Antibody mutations against the bacterial toxin RelG

The target was toxin RelG: MEVTYRFLVPEPVARKIAAYDKSVRKMLEKYIQKHLVDAEDPRVFGKALKYQHIGLWRYRVGDYRLLVEINDHQLVIIAVDFAHRSEIYK

The starting antibody Fv, numbered sequentially along each chain: VH: QVQLVQSGAEVKKPGASVKVSCKGSGYTFTDYYLHWVRQAPGQRLEWIGEIDPDEDITYYNQKFKGRVTLTVDISASTAYMELSSLRSEDTAVYYCARDSDGRSPVMGIEVWGQGTLVTVSS VL: DVVMTQSPLSLPVTPGEPASISCRSSQSLLDRYGNNYLNWYLQKPGQSPQLLIYGASTRASGVPDRFSGSGSGTDFTLKISRVEAEDVGVYYCMQNLEVPQTFGQGTKVEIK

The two are predicted to dock like this:
């Protein structure tokens, strides 16, 4: 049986995503499914952040950035932020 | 094969600037942090700073504040370190180095360039 | 800045014998997930440094199993179970938890 992660979107992040255009939301949903949920290793397409952001992983979704936390114990990926690359890291 | 190839040795006078280049090959340049580290003769390794080429984000050792600038040319897969207002104590071998692939959050500098000797003398 | 202190600074060894190098940090190198941000490097004469151990205890690819790392928080140890002639050089510990990343003074290992 293949081990897969569940993807969780907390309310503050869900509200932020919902404010984007439908095309952006669809792009994000496809990205998450293909590169995070369906992937053998969710870290392959990500980059670990450093210093004050230790524990977070960054993914490129077009001109947007998705920040997540990955819990290998619970097999859960938690969305932390999603924003245009010019605004992510504030 | 992952490689970092640096520009050649430099001899400079006090007060001048030096710009060392570091060309990466064998990997996707924007996927990895790139560091600069120096070693003066007989001294420990000293971290200068790092750059995230994808986001053009830099972190500097405050010891070099105002004198060092890290830049990248993504189209050339090349990083640069410029050190200004050179002094004799800046004589050192300067290394560029690449982080690990980031699949382990604790992995650090893994791939090192060959080093560039910068000599500052009057 | 996090200060890294190595001991000893000079370590003459007889081939075939074990060697041990200590590294102490001025603050904990643990993150909130229990990972230690401590690396060990070897710089052989005339060469660039090479990574031996990361995360305090994990050997890098291609590093012989005679090298092992241990410790947590502020106290760390690198051990070489049987020193070989090719192991001569300067060993550095380095922390990568905080800006600036910082190295220990180095431990020069040489054949006596």
């Amino acid at each position: 049986m293949e081990v897969t992660y569940r993807f969780l979107v907390p309310e503050p992040v869900a509200r932020k995503i919902a404010a984007y255009d439908k095309s952006v939301r669809k792009m994000l949903e496809k990205y998450i499914q293909k590169h995070l949920v369906d992937a053998e290793d969710p870290r392959v397409f990500g980059k670990a952040l450093k210093y004050q952001h230790i524990g977070l992983w960054r993914y490129r979704v077009g001109d947007y950035r998705l920040l997540v936390e990955i819990n290998d114990h619970q097999l859960v990926i938690i969305a932390v932020d999603f924003a245009h690359r010019s605004e992510i890291y504030k | 094969q992952v490689q970092l190839v640096q520009s050649g040795a430099e001899v400079k006078k006090p007060g001048a600037s030096v710009k060392v280049s570091c060309k990466g090959s064998g990997y996707t340049f924007t996927d990895y942090y790139l560091h600069w580290v120096r070693q003066a003769p007989g001294q420990r390794l000293e971290w200068i700073g790092e750059i995230d080429p994808d986001e053009d984000i830099t972190y500097y050792n405050q010891k070099f504040k105002g004198r060092v600038t890290l830049t990248v040319d993504i189209s050339a897969s090349t990083a640069y370190m410029e050190l200004s207002s050179l002094r004799s104590e800046d004589t050192a071998v300067y290394y560029c180095a690449r982080d690990s692939d980031g699949r382990s959050p604790v992995m650090g500098i893994e791939v090192w360039g060959q080093g560039t000797l910068v000599t500052v003398s009057s | 800045d996090v200060v890294m202190t190595q001991s000893p600074l000079s370590l003459p060894v007889t081939p075939g014998e074990p060697a041990s190098i200590s590294c102490r940090s001025s603050q904990s190198l643990l993150d909130r997930y229990g990972n230690n941000y401590l690396n060990w490097y070897l710089q052989k004469p005339g060469q660039s440094p090479q990574l031996l151990i990361y995360g305090a205890s994990t050997r890098a690819s291609g590093v012989p199993d005679r090298f092992s790392g241990s410790g947590s928080g502020t106290d760390f140890t690198l051990k070489i179970s049987r020193v070989e002639a090719e192991d001569v050089g300067v060993y550095y510990c380095m922390q990568n938890l905080e800006v600036p990343q910082t190295f220990g003074q180095g431990t020069k290992v040489e054949i006596k």

All structures and binding effects described here were predicted, and none were measured.

The first variant combined heavy-chain Tyr33Asn with light-chain Tyr37Gly. The heavy-chain tyrosine had rested against RelG Lys47 and Lys50, and the light-chain one against RelG Ile54. The pair came out behind the starting design in the prediction. Asn33 hydrogen-bonded to Lys47, but the packing from both rings was gone and Gly37 made no lasting contact. Lost packing was the likely cost, though neither mutation could be blamed alone. The starting design remained the template.

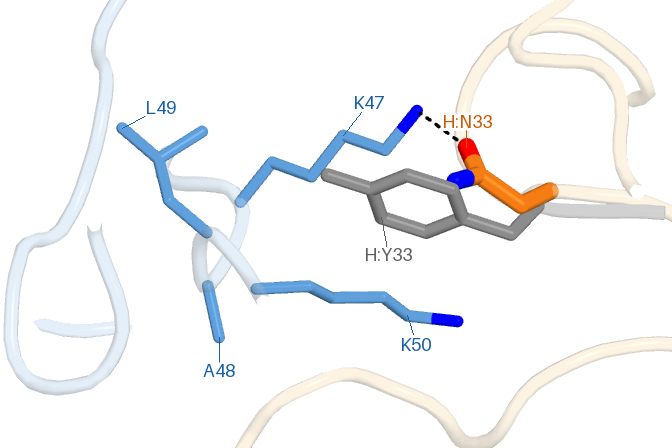
Heavy-chain Tyr33Asn beside RelG Lys47 and Lys50, with the old side chain in gray, the new one in orange and target residues in blue. The close-ups each come from a single predicted structure, whose polar contacts are dashed; the text goes by what most predictions agree on, which may be fewer bonds.

Light-chain Gln101Glu changed a residue that hydrogen-bonded to RelG Tyr51. Computed binding went up, and this became the template. Glu101 kept the bond and also packed against Tyr51, while heavy-chain Tyr59 gained a hydrogen bond to RelG Gln52. A carboxylate probably made a better partner for the tyrosine hydroxyl than the similarly sized amide.

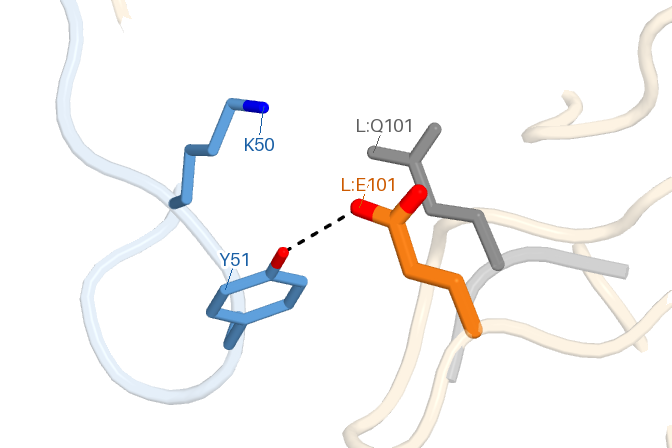
Light-chain Gln101Glu with RelG Lys50 and Tyr51.

Next came heavy-chain Tyr32Gln and light-chain Tyr37Met. Tyr32 had only grazed RelG Lys47, whereas Tyr37 lay against RelG Ile54. The prediction put this variant behind the template. Gln32 still grazed Lys47 and Met37 still packed against Ile54, so the contacts did not explain the drop.

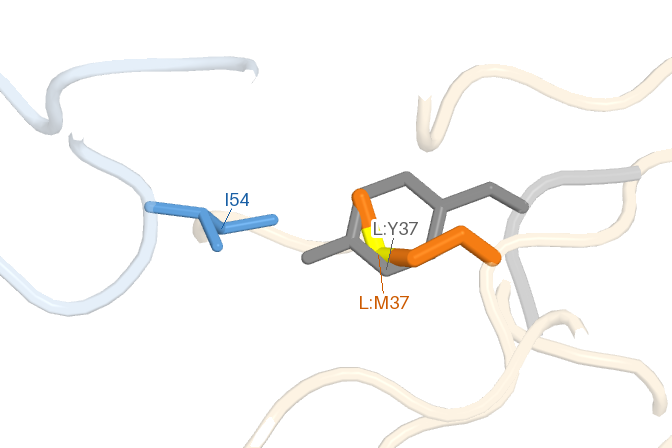
Light-chain Tyr37Met next to RelG Ile54.

Heavy-chain Arg103Ser was paired with the light-chain reversion Glu101Gln. The arginine had leaned on RelG Val44, and the glutamate had both bonded to and packed against RelG Tyr51. Computed binding went down. Ser103 merely brushed RelG Trp57, Gln101 kept only its hydrogen bond, and heavy-chain Tyr59 lost its bond to RelG Gln52. Undoing the earlier gain probably contributed, leaving the serine's share uncertain.

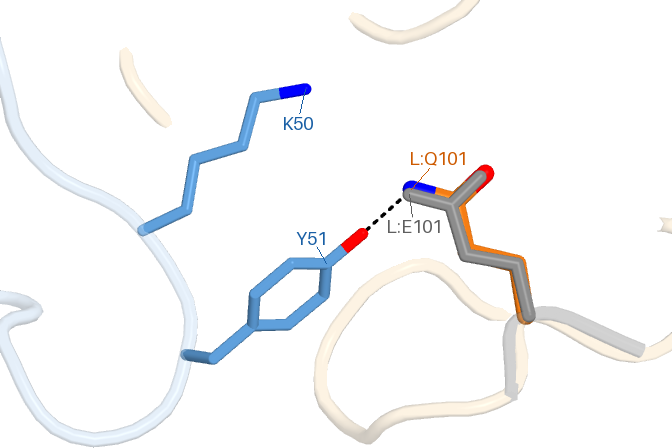
Light-chain Glu101Gln with RelG Lys50 and Tyr51.

Heavy-chain Arg103Asn and Ser104Thr replaced the arginine on RelG Val44 and a serine that lightly touched RelG Ala48 and Trp57. This variant fell behind in the prediction. Asn103 only skimmed RelG Arg43 and Trp57, and Thr104 had no stable partner. Heavy-chain Pro105 gained packing against RelG Ala48, but heavy-chain Met107 lost its packing against RelG Lys50, suggesting that the loop had settled less favorably.

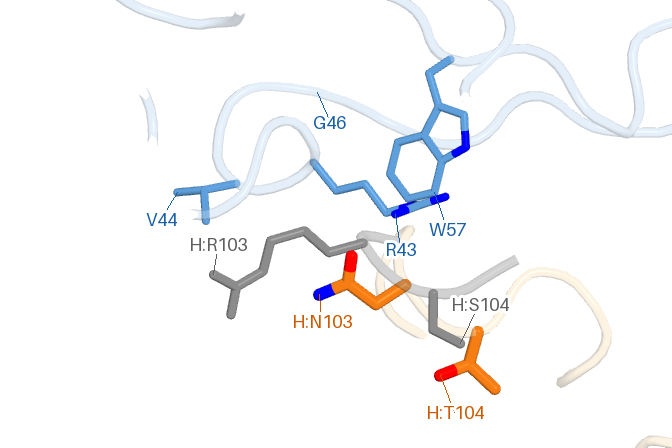
Heavy-chain Arg103Asn and Ser104Thr near RelG Arg43, Val44 and Trp57.

Heavy-chain Ser100Ile altered a residue with no persistent target contact. Computed binding was about level, and the template was kept. Heavy-chain Met107 picked up packing against RelG Ala48, but the isoleucine itself found no partner, which probably explained the indifference.

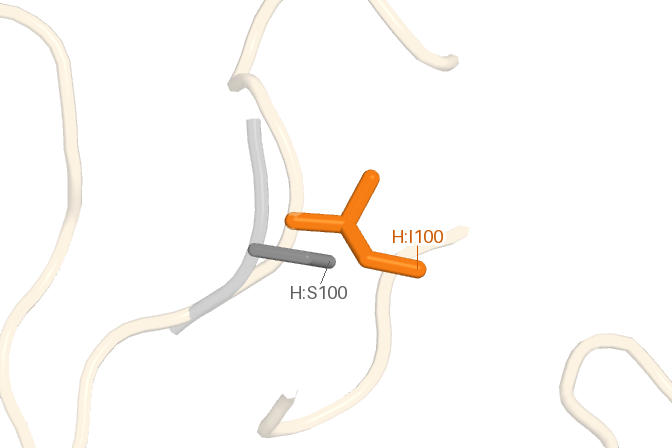
Heavy-chain Ser100Ile, with no target residue near enough to draw.

Heavy-chain Glu55Asp and Ile57Met were tried together. Glu55 had formed salt bridges with RelG Arg58 and Arg65 and packed against both, and both old residues lay against RelG Tyr89. The variant came out ahead in the prediction and became the template. Asp55 kept the Arg58 bridge and hydrogen-bonded to Tyr89, while Met57 preserved the packing on that ring. Heavy-chain Asp54 took up a bridge to Arg65 and heavy-chain Asp31 one to RelG Arg60, although light-chain Arg32 lost its bridge to RelG Glu69. The shorter acid may have let the acidic loop fit the arginine cluster better, but the two mutations were never separated.

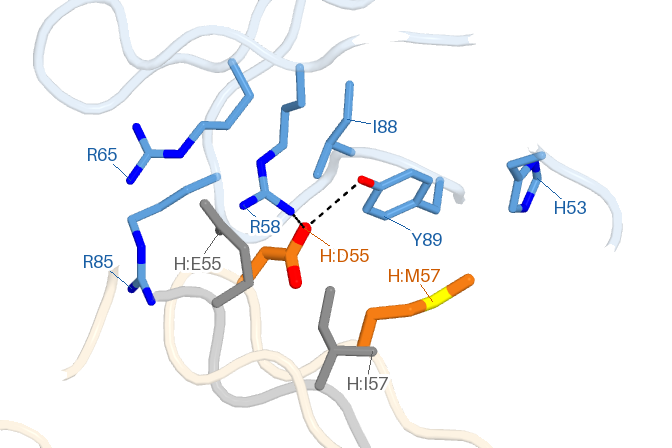
Heavy-chain Glu55Asp and Ile57Met with RelG Arg58, Arg65 and Tyr89.

Another variant joined heavy-chain Tyr59Arg to light-chain Tyr37Leu. Tyr59 had packed against RelG Tyr51 and Gln52 and hydrogen-bonded to the latter, while Tyr37 sat against RelG Ile54. Computed binding went down sharply. Arg59 held only the Tyr51 contact and Leu37 scarcely reached Ile54, which also lost its packing with light-chain Tyr33. A new salt bridge from light-chain Glu101 to RelG Lys50 did not compensate. Removing two rings and adding positive charge near a basic surface could each have hurt.

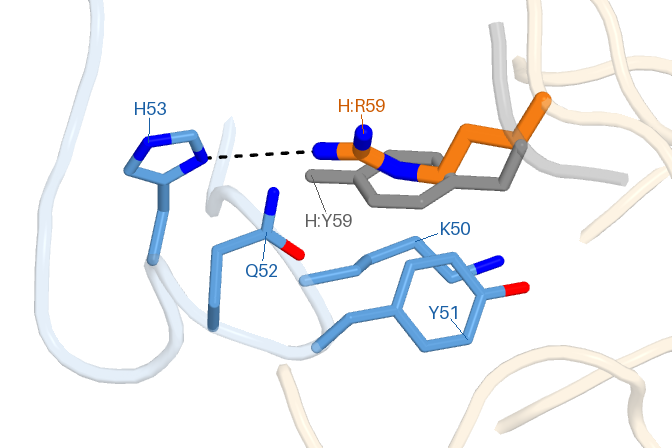
Heavy-chain Tyr59Arg beside RelG Tyr51 and Gln52.

Heavy-chain Tyr33Asp replaced the ring that lay against RelG Lys47 and Lys50 and, in this template, hydrogen-bonded to the backbone of RelG Ala48. It came out behind in the prediction. Aspartate formed salt bridges with both lysines, but gave up the packing and the backbone bond. Lysine has a long hydrocarbon stem, and covering it was apparently worth more than adding another acid near charges that already had partners.

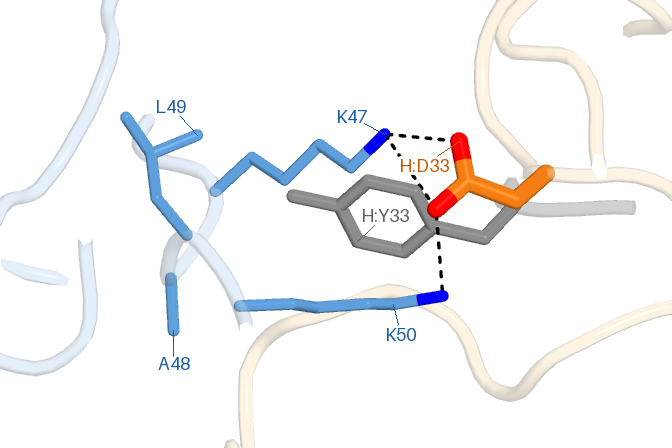
Heavy-chain Tyr33Asp with RelG Lys47, Ala48 and Lys50.

Heavy-chain Glu50Arg changed a residue that packed against RelG Lys50 and Tyr51, forming a salt bridge with the first and a hydrogen bond with the second. The prediction placed it far behind the template. Arg50 hardly touched either residue, and heavy-chain His35 also lost its hydrogen bond to Lys50. The charge reversal most likely disrupted the acidic site that held this lysine.

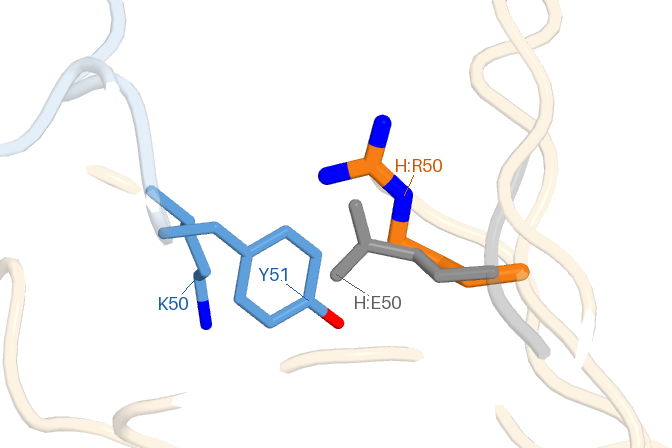
Heavy-chain Glu50Arg beside RelG Lys50 and Tyr51.

Heavy-chain Gly102Ser and Pro105Glu followed. The glycine had shared a backbone-to-backbone hydrogen bond with RelG Ala48, and the proline had rested on RelG Trp57. Computed binding went up, and both mutations entered the template. Ser102 kept the backbone bond and added packing against RelG Lys47, Glu105 stayed against Trp57, and heavy-chain Thr30 recovered a backbone hydrogen bond to Lys47. Either the closer fit around that lysine or the extra negative charge may have helped.

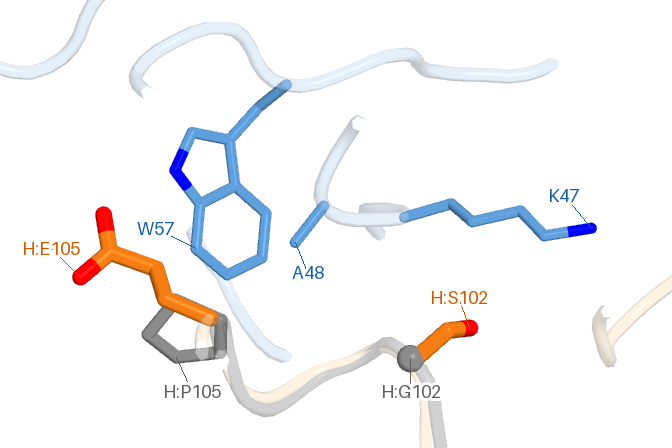
Heavy-chain Gly102Ser and Pro105Glu with RelG Lys47, Ala48 and Trp57.

Light-chain Leu97Thr altered a residue in only glancing contact with RelG Tyr51 and Ile54. The prediction was essentially unchanged, so the template stayed. Heavy-chain Glu105 gained a hydrogen bond to RelG Trp57, but threonine remained as peripheral as leucine, suggesting that little depended on this side chain.

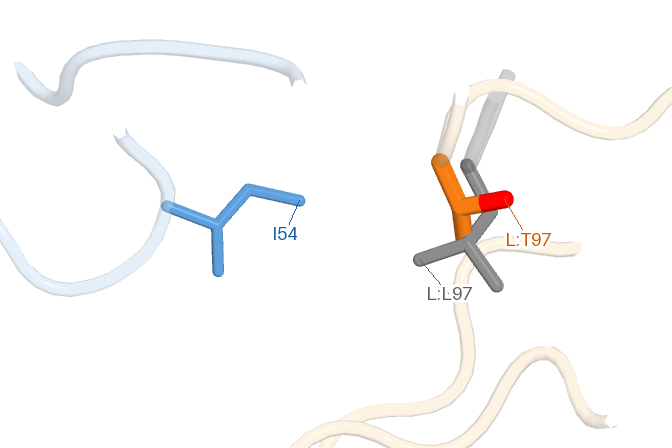
Light-chain Leu97Thr near RelG Ile54.

Heavy-chain Ser100Thr was combined with light-chain Leu97Ile. The serine had no regular partner, and the leucine just brushed RelG Tyr51 and Ile54. Computed binding held about steady, and neither mutation was kept. The contacts at both positions were unchanged, consistent with tolerant sites outside the core of the interface.

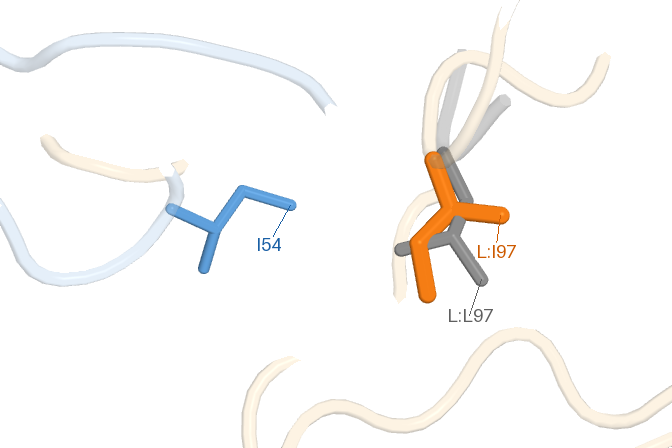
Light-chain Leu97Ile near RelG Ile54.

Heavy-chain Tyr33Asp was then tried on the newer template, where the tyrosine still lay against RelG Lys47 and Lys50 and bonded to the RelG Ala48 backbone. Computed binding went down. Both salt bridges formed again, but Lys50 lost its hydrogen bond with heavy-chain His35 and its packing with heavy-chain Glu50. The repeat strengthened the inference that charge could not substitute for the ring.

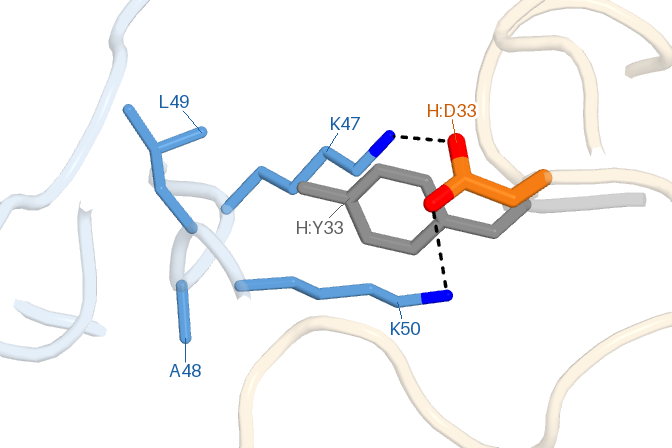
Heavy-chain Tyr33Asp alongside RelG residues Lys47 to Lys50.

Heavy-chain Tyr33Gln and Glu50Asp changed that same tyrosine together with the glutamate that engaged RelG Lys50 and Tyr51. The pair came out behind in the prediction. Gln33 packed against both RelG lysines and hydrogen-bonded to Lys50, but lacked the bond to RelG Ala48. Asp50 kept only the hydrogen bond to Tyr51, probably being too short to bridge to the lysine. Either loss could have accounted for the result.

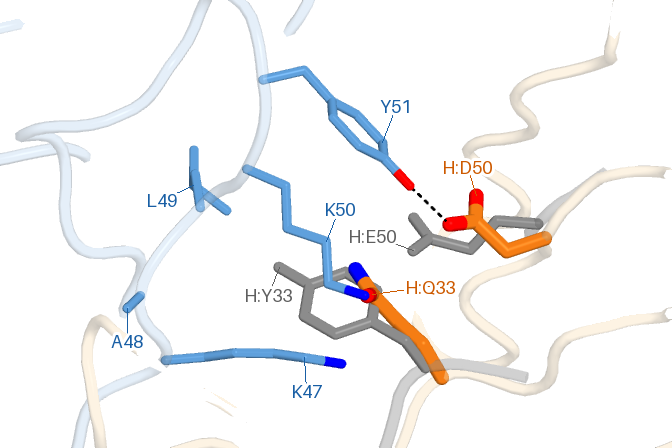
Heavy-chain Tyr33Gln and Glu50Asp with RelG Lys47, Ala48, Lys50 and Tyr51.

Heavy-chain Arg103Asn was next paired with light-chain Leu97Ile, replacing the arginine on RelG Val44 and the leucine that grazed RelG Tyr51 and Ile54. The variant roughly tied with the template in the prediction and was not carried forward. This time Asn103 retained the Val44 packing, while Ile97 stayed marginal. Both earlier variants at position 103 had lost that packing, so the contact may have mattered more than the arginine itself.

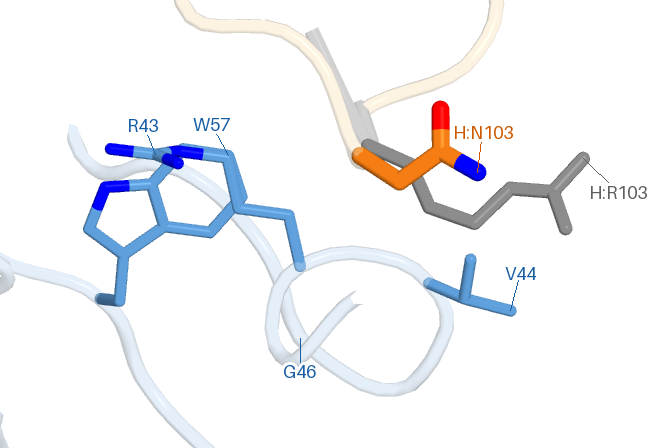
Heavy-chain Arg103Asn near RelG Arg43, Val44 and Trp57.

Heavy-chain Ser102Tyr and Glu105Lys replaced the serine that contacted RelG Lys47 and Ala48 and the glutamate lying on RelG Trp57. Computed binding went down. Tyr102 preserved the serine's contacts, whereas Lys105 only skimmed RelG Ala48, Ile54 and Trp57. Lost tryptophan packing and a positive charge facing a basic surface were plausible causes, though the tyrosine's bulk could not be ruled out.

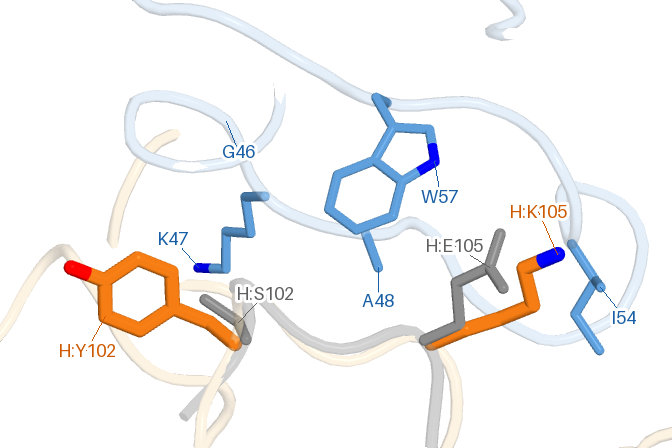
Heavy-chain Ser102Tyr and Glu105Lys with RelG Lys47, Ala48, Ile54 and Trp57.

The best design carried light-chain Gln101Glu and heavy-chain Glu55Asp, Ile57Met, Gly102Ser and Pro105Glu. It came out far ahead of the starting design in the prediction, with a confidently modelled interface.

Its sequence: VH: QVQLVQSGAEVKKPGASVKVSCKGSGYTFTDYYLHWVRQAPGQRLEWIGEIDPDDDMTYYNQKFKGRVTLTVDISASTAYMELSSLRSEDTAVYYCARDSDSRSEVMGIEVWGQGTLVTVSS VL: DVVMTQSPLSLPVTPGEPASISCRSSQSLLDRYGNNYLNWYLQKPGQSPQLLIYGASTRASGVPDRFSGSGSGTDFTLKISRVEAEDVGVYYCMQNLEVPETFGQGTKVEIK

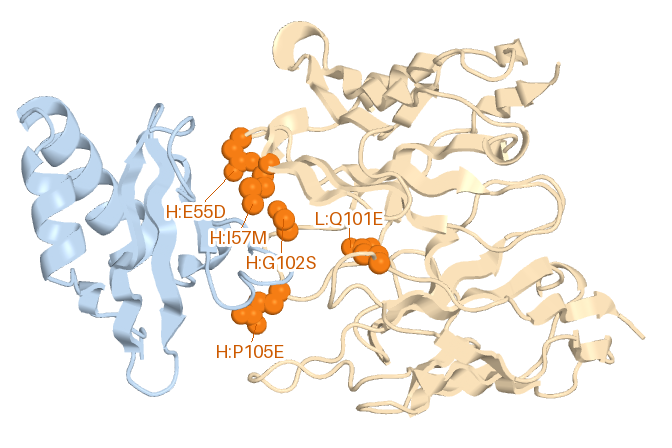
The whole final complex, with RelG in pale blue, the antibody in pale orange and side chains that differ from the start as orange spheres.

Overall, the predictions favored acids facing RelG's basic residues, with aromatic packing alongside. RelG Lys50 was held by heavy-chain Glu50, Asp99 and His35, and tyrosine was preferred at heavy-chain position 33 to lie against it and RelG Lys47. Heavy-chain Asp52, Asp54 and Asp55 together supplied short acids for RelG Lys47, Arg58, Arg60 and Arg65, while heavy-chain Met57 gave RelG Tyr89 a nonpolar neighbor. Around RelG Tyr51, the favored residues were light-chain Glu101 and heavy-chain Tyr59. Light-chain Tyr37 appeared to suit RelG Ile54, although these last two tyrosines were only replaced in double mutants.

In the third heavy-chain binding loop, the predictions favored Ser102 with Glu105, plus a residue at 103 that stayed against RelG Val44. Heavy-chain position 100 and light-chain position 97 tolerated the mutations tried without benefit. The predictions argued against placing new positive charges near the basic surface, giving up the heavy-chain Glu50 salt bridge, or trading interface tyrosines for smaller side chains, even ones that formed new salt bridges.